Q: An exposed phenylalanine sits among leucines and valines on this target, a PsbP C-terminal domain-containing protein from rosids. How does an 89-residue minibinder meet it?

The target: MVILQRYTDSMAGFTLLRPSSWIQVDKAGATVLFEEPNNGINNVGVVVNPVRLTSLGEFGSPEFVADKLIQAEKRKESTKEVEVIGVAERSGQGGLQVYEVEYKVDSTRGGMKRIFSAAFVASRKLYLLNIAHSDKPESPLDAQTRAMLEEVLHSFDYAPTT

The starting binder: MEEIIDYVEEFADDGGSYYVEKTGESSEEIRQKLLEAFLAAYENGIDFDELIKMLDFDDDDDANDQFHQQFNFWLQIIYHILQKIREEQ

A: The binder's fourth helix lies across target Phe59 and its nonpolar neighbours, while the acidic loop before that helix reaches target Lys76 and Arg109. All structures and binding outcomes here are computational predictions, and none has been measured. Each round changes the template, meaning the best binder so far.

Q: What do H80R and L82Q do in the fourth helix?

A: They are expected to hurt badly, leaving no reliable binding pose. Binder His80 rests against target Phe59 and Phe64, while Leu82 has no lasting contact. A charged arginine may suit those rings poorly, but either change could be responsible.

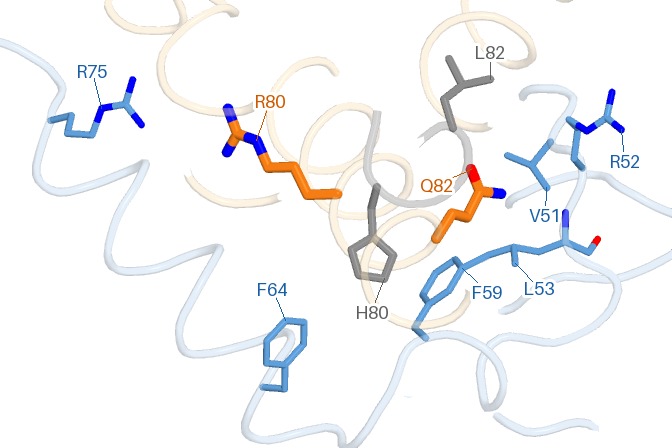
H80R and L82Q near target Phe59, Phe64 and Leu53, with old side chains gray, new ones orange and target residues blue. The close-ups each come from a single predicted structure, whose polar contacts are dashed; the text counts only contacts that most of the models share.

Q: How about D49Y, D62N and L82N?

A: The design ranks far lower, with no trustworthy pose. Tyrosine cannot keep binder Asp49's salt bridge to target Arg75, and Asp62 only grazes target Arg109. Both failed rounds also make Leu82 polar, which might weaken the binder's own fold.

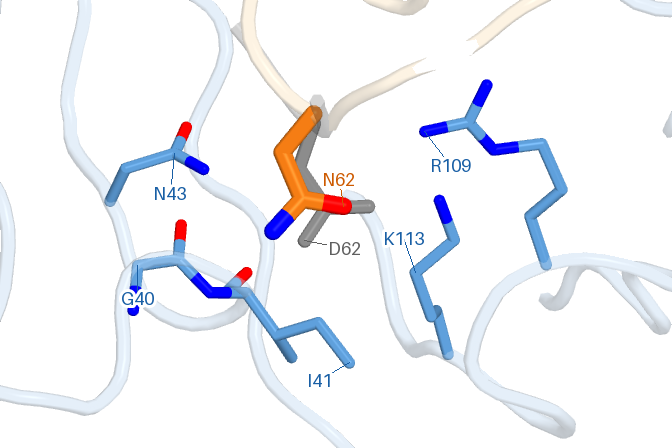
D62N near target Ile41, Asn43, Arg109 and Lys113.

Q: And A63P in the loop, with I81Q in the fourth helix?

A: The modelled interface improves, and both enter the template. Binder Ala63 only skims target Lys27, whereas proline lies against target Arg109 and forms a backbone hydrogen bond with Lys113, perhaps steadying the loop. Gln81 gives up most of isoleucine's contact with target Leu53. Their separate effects are unknown.

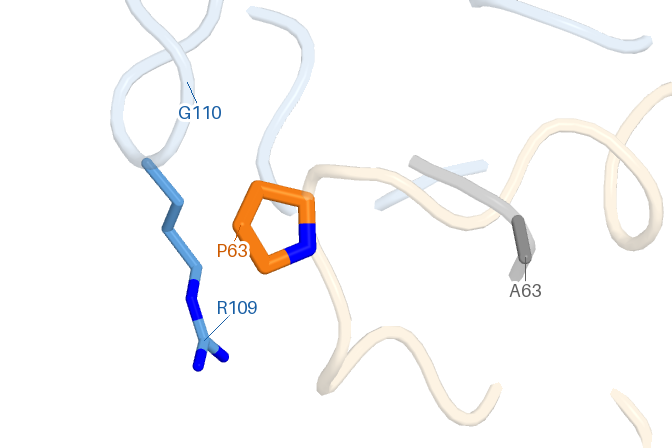
A63P beside target Arg109 and Gly110, with the old binder laid onto the new pose.

Q: What comes of P63E with F73L?

A: The ranking holds about level, so the template stays. Binder Glu63 trades proline's contacts for target Ile41. Phe73 fills a pocket of target Phe59, Val65, Lys68, Leu69 and Leu126, where the smaller leucine keeps only Phe59 and Leu126. New contacts from binder Gln66 and His68 may compensate.

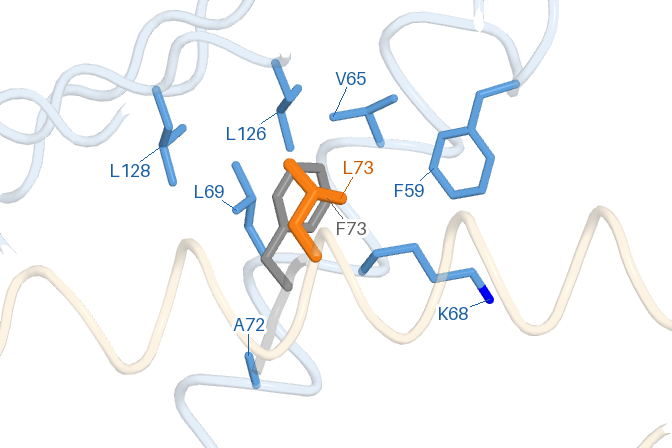
F73L among target Phe59, Val65, Lys68, Leu69 and Leu126.

Q: What about Y7L, F48M and I77R?

A: These are expected to hurt greatly, and no dependable pose emerges. Binder Tyr7 and Phe48 lie against target Arg52 and Arg75 respectively, and both lose their rings. Replacing Ile77 puts a charge against target Leu53, Phe59 and Leu126, a plausible cause, though not an isolated one.

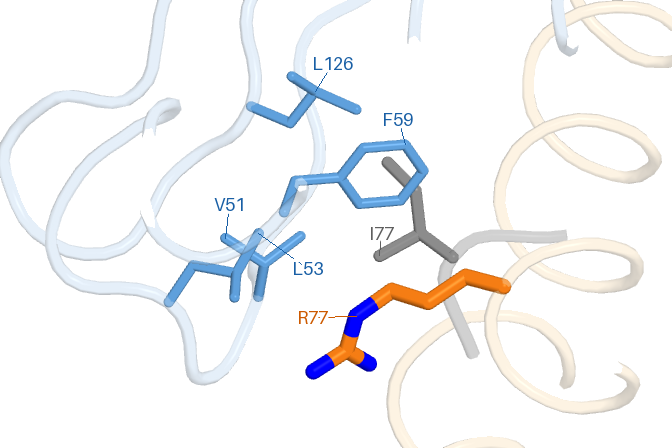
I77R near target Val51, Leu53, Phe59 and Leu126.

Q: Do D60E and D61E matter in the loop?

A: The modelled interface is essentially unchanged, and neither is kept. Binder residue 60 remains on the fringe, and residue 61 retains its hydrogen bond to target Arg109. That bond uses the binder's backbone, which probably explains why a longer acid matters little.

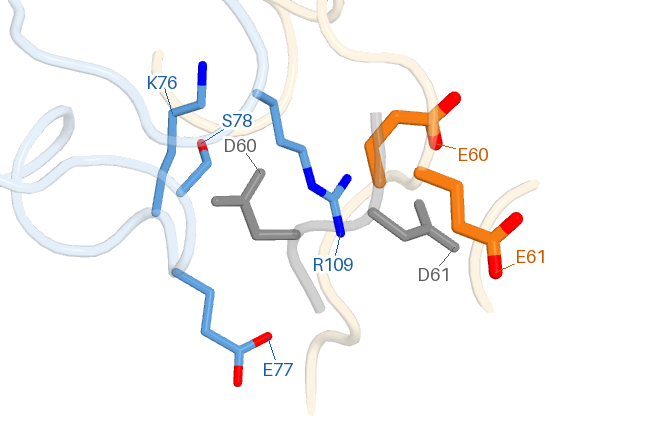
D60E and D61E near target Lys76, Glu77 and Arg109.

Q: How does F73E fare with K84E?

A: It ranks much lower, without a credible pose. Binder Lys84 hardly reaches target Glu58, so the likelier cause is swapping the ring of Phe73 for a carboxylate, which is costly to bury in a nonpolar pocket.

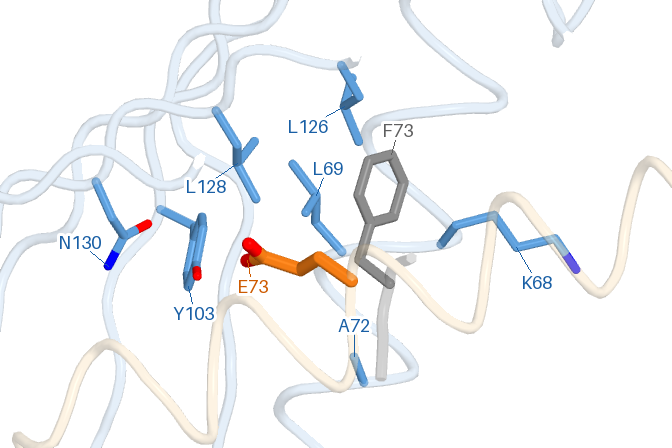
F73E near target Lys68, Leu69, Leu126 and Leu128.

Q: What happens with H68Y and Q70P, early in the fourth helix?

A: The pair is expected to help and is carried forward. Binder Tyr68 extends histidine's contact with target Lys76 to Arg75, a broad ring suiting those long side chains. Pro70 drops glutamine's hydrogen bond to the backbone of target Leu128 but still sits against Val47 and Leu128. Proline is often tolerated near a helix's start, though either change could supply the gain.

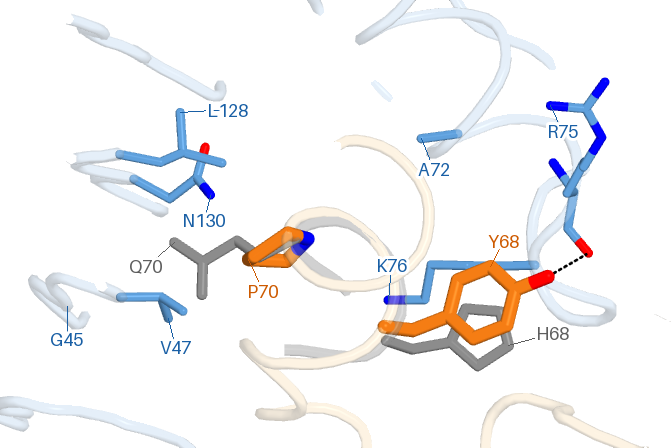
H68Y and Q70P near target Val47, Arg75, Lys76 and Leu128.

Q: And G15Y with F73R?

A: The modelled interface deteriorates sharply, to the point that no pose is reliable. Binder Gly15 has no stable contact, although tyrosine could crowd the first helix. Arginine, like glutamate earlier, brings charge into the pocket Phe73 fills, which probably dislikes either sign.

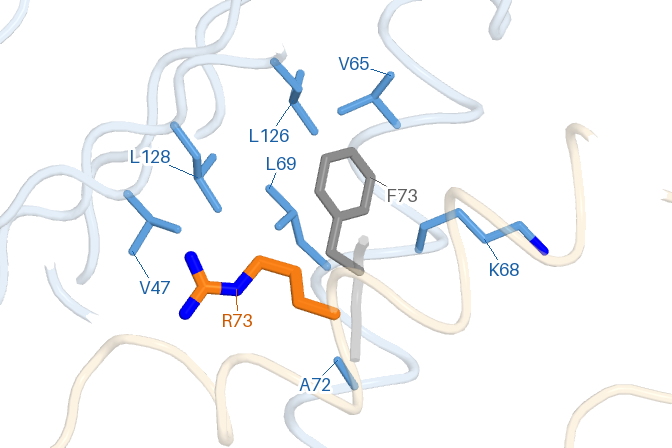
F73R near target Val65, Leu69, Leu126 and Leu128.

Q: What do Q69A, Q76E and I77V do along the fourth helix?

A: The design ranks higher and becomes the template. Binder Ala69 gives up glutamine's hydrogen bonds to target Tyr103 and Asn130, and nestles against Ala72 and Glu73. Glu76 replaces a hydrogen bond to the backbone of target Lys68 with salt bridges to Lys68 and Arg75. Val77 keeps target Phe59, exchanging Leu126 for Val51 and Leu53. Charge pairing and closer fit may both contribute.

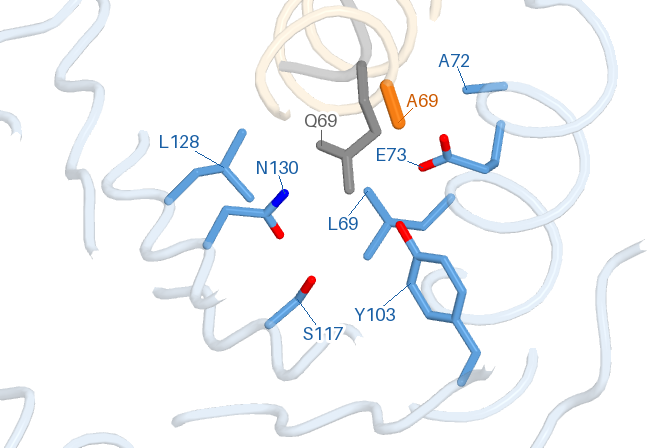
Q69A near target Ala72, Glu73, Tyr103 and Asn130.

Q: How do D58L and N72V turn out?

A: They are expected to hurt. Binder residue 58 makes no lasting contact in either form. Val72 still touches target Ala72 but cannot make asparagine's hydrogen bond to Arg75. That loss may matter, as may weakened contacts between the binder's first helix and target Lys27, Ala28 and Gly29.

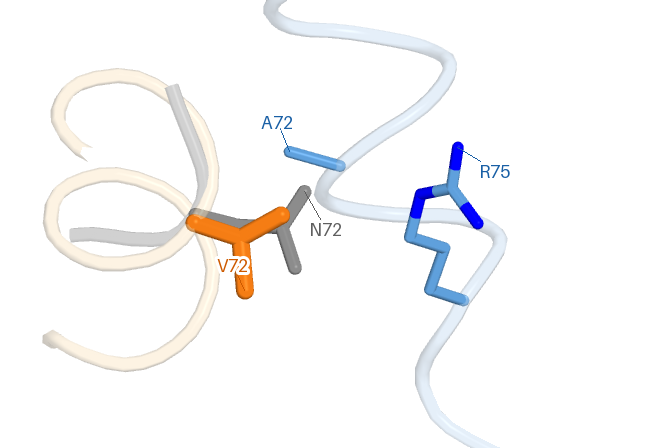
N72V beside target Ala72 and Arg75.

Q: What of Y7F, D59H and A69P?

A: This combination ranks far lower. Binder Tyr7 touches target Val51 and Arg52 and hydrogen bonds to the Arg52 backbone, whereas phenylalanine, lacking the hydroxyl, loses hold. Residue 59 gives up only glancing contacts. Pro69 leaves target Ala72 and Glu73 for Lys76, so the blame may be shared.

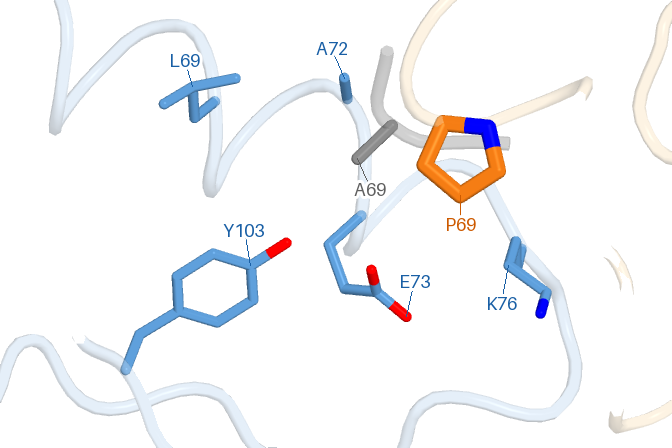
A69P near target Ala72, Glu73 and Lys76.

Q: And F71Y together with F73L?

A: The modelled interface deteriorates severely. Binder Tyr71 gains a hydrogen bond to the backbone of target Gly29 but loses phenylalanine's contact with Val47. Leu73 no longer reaches target Val65 or Lys68, and binder Tyr7 lets go. Leucine appeared in a neutral round earlier, so the cause may be Tyr71 or a template that now depends more on Phe73.

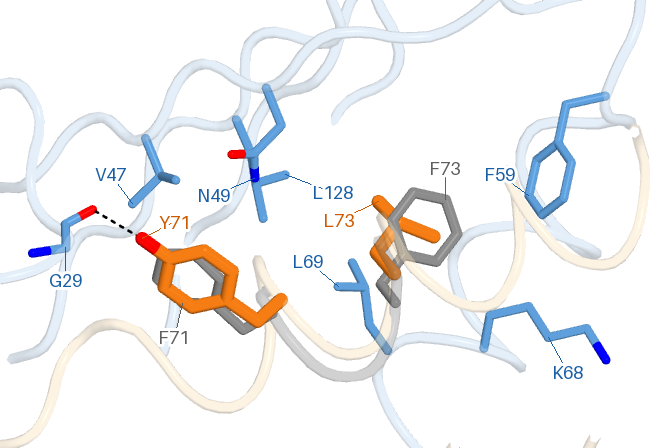
F71Y and F73L near target Gly29, Val47, Phe59 and Leu69.

Q: What does Q66P do alongside N72V?

A: The design ranks lower. Binder Pro66 keeps glutamine's backbone hydrogen bond to target Asn130 and exchanges Ala132 for Lys27, Leu33 and Asn43. Val72 again lacks the bond to target Arg75. Two setbacks sharing N72V cast suspicion on it, though it never appears alone.

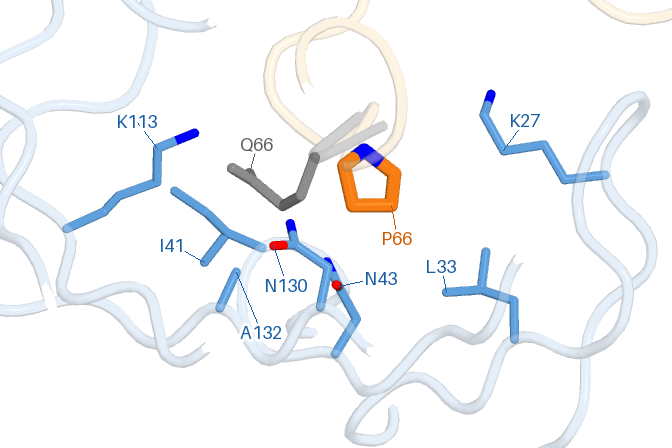
Q66P near target Lys27, Leu33, Asn43, Asn130 and Ala132.

Q: How about Y7F and S17P, both in the first helix?

A: They are expected to hurt a great deal, and the pose shifts. Binder Phe7 again loses target Val51 and Arg52. Pro17 forfeits serine's hydrogen bond to the backbone of target Gly29 and may distort the helix. Binder Glu10 and Asp14 also leave target Pro50, suggesting that this helix comes loose.

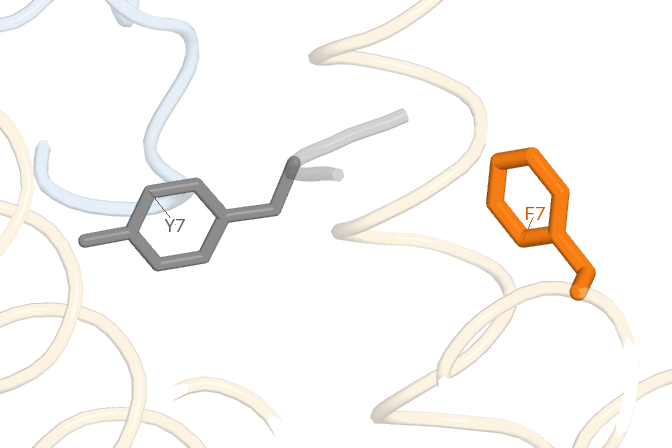
Y7F with the old binder laid onto the new pose, and no target residue close enough to draw.

Q: What follows from Q66E and W74S?

A: The ranking falls steeply, and no convincing pose remains. Binder Trp74 covers target Asn49 and Pro50 and hydrogen bonds to the Pro50 backbone, coverage that little serine cannot supply. Glu66 also brings charge to where glutamine meets target Ala132, so the effects cannot be separated.

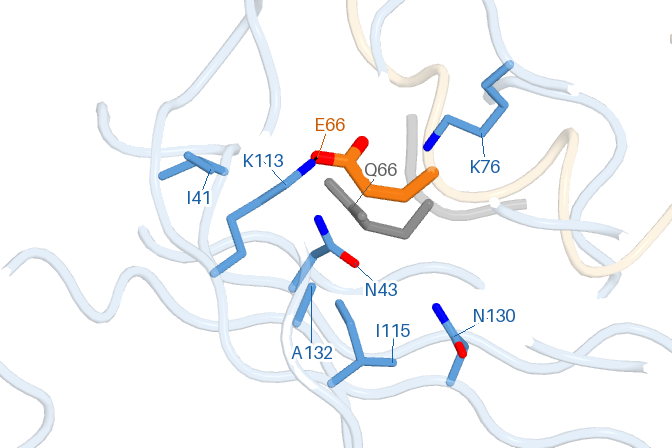
Q66E near target Asn43, Lys113, Asn130 and Ala132.

Q: And I4V with D59H?

A: The design ranks about the same, and neither is adopted. Binder residue 4 stays clear of the target, and His59 sheds only aspartate's faint contacts with target Lys76 and Glu77. This suggests that the earlier drop involving D59H owes more to Y7F or A69P.

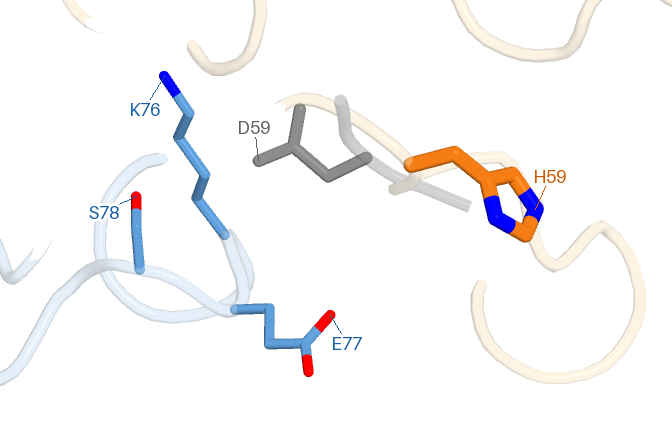
D59H near target Lys76, Glu77 and Ser78.

Q: Which design is best overall?

A: The template carrying A63P, H68Y, Q69A, Q70P, Q76E, I77V and I81Q. It ranks far higher than the start, with a confidently predicted interface.

Its sequence: MEEIIDYVEEFADDGGSYYVEKTGESSEEIRQKLLEAFLAAYENGIDFDELIKMLDFDDDDDPNDQFYAPFNFWLEVIYHQLQKIREEQ

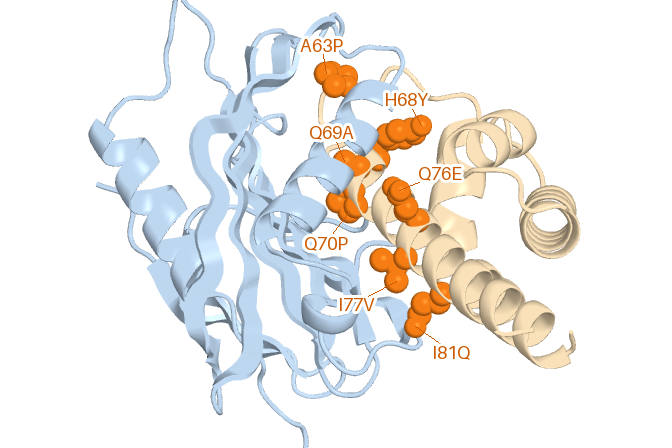
The whole final complex, with the target pale blue, the binder pale orange and side chains that differ from the start as orange spheres.

Q: What does this target want from a binder?

A: The predictions favor a nonpolar core over target Phe59, Leu69 and Leu126, with binder Phe73 in the pocket, a compact Val77 beside it and His80 at the edge. Binder Phe67, Phe71 and Trp74 cover the neighbouring surface, while the small Ala69 and Pro70 fit close against the target.

Around target Lys68, Arg75 and Lys76, they favor acids at binder positions 49 and 76, rings at 48 and 68, and a hydrogen-bonding Asn72. Binder Pro63 and Asp61 meet target Arg109, and Tyr7 and Ser17 appear to secure the first helix through bonds to the target's backbone.

The predictions argue against charge at binder positions 73 and 77, shrinking Trp74, removing the polar groups of Tyr7 or Asn72, and probably making Leu82 polar. Because every round combines changes, each of these preferences remains an inference.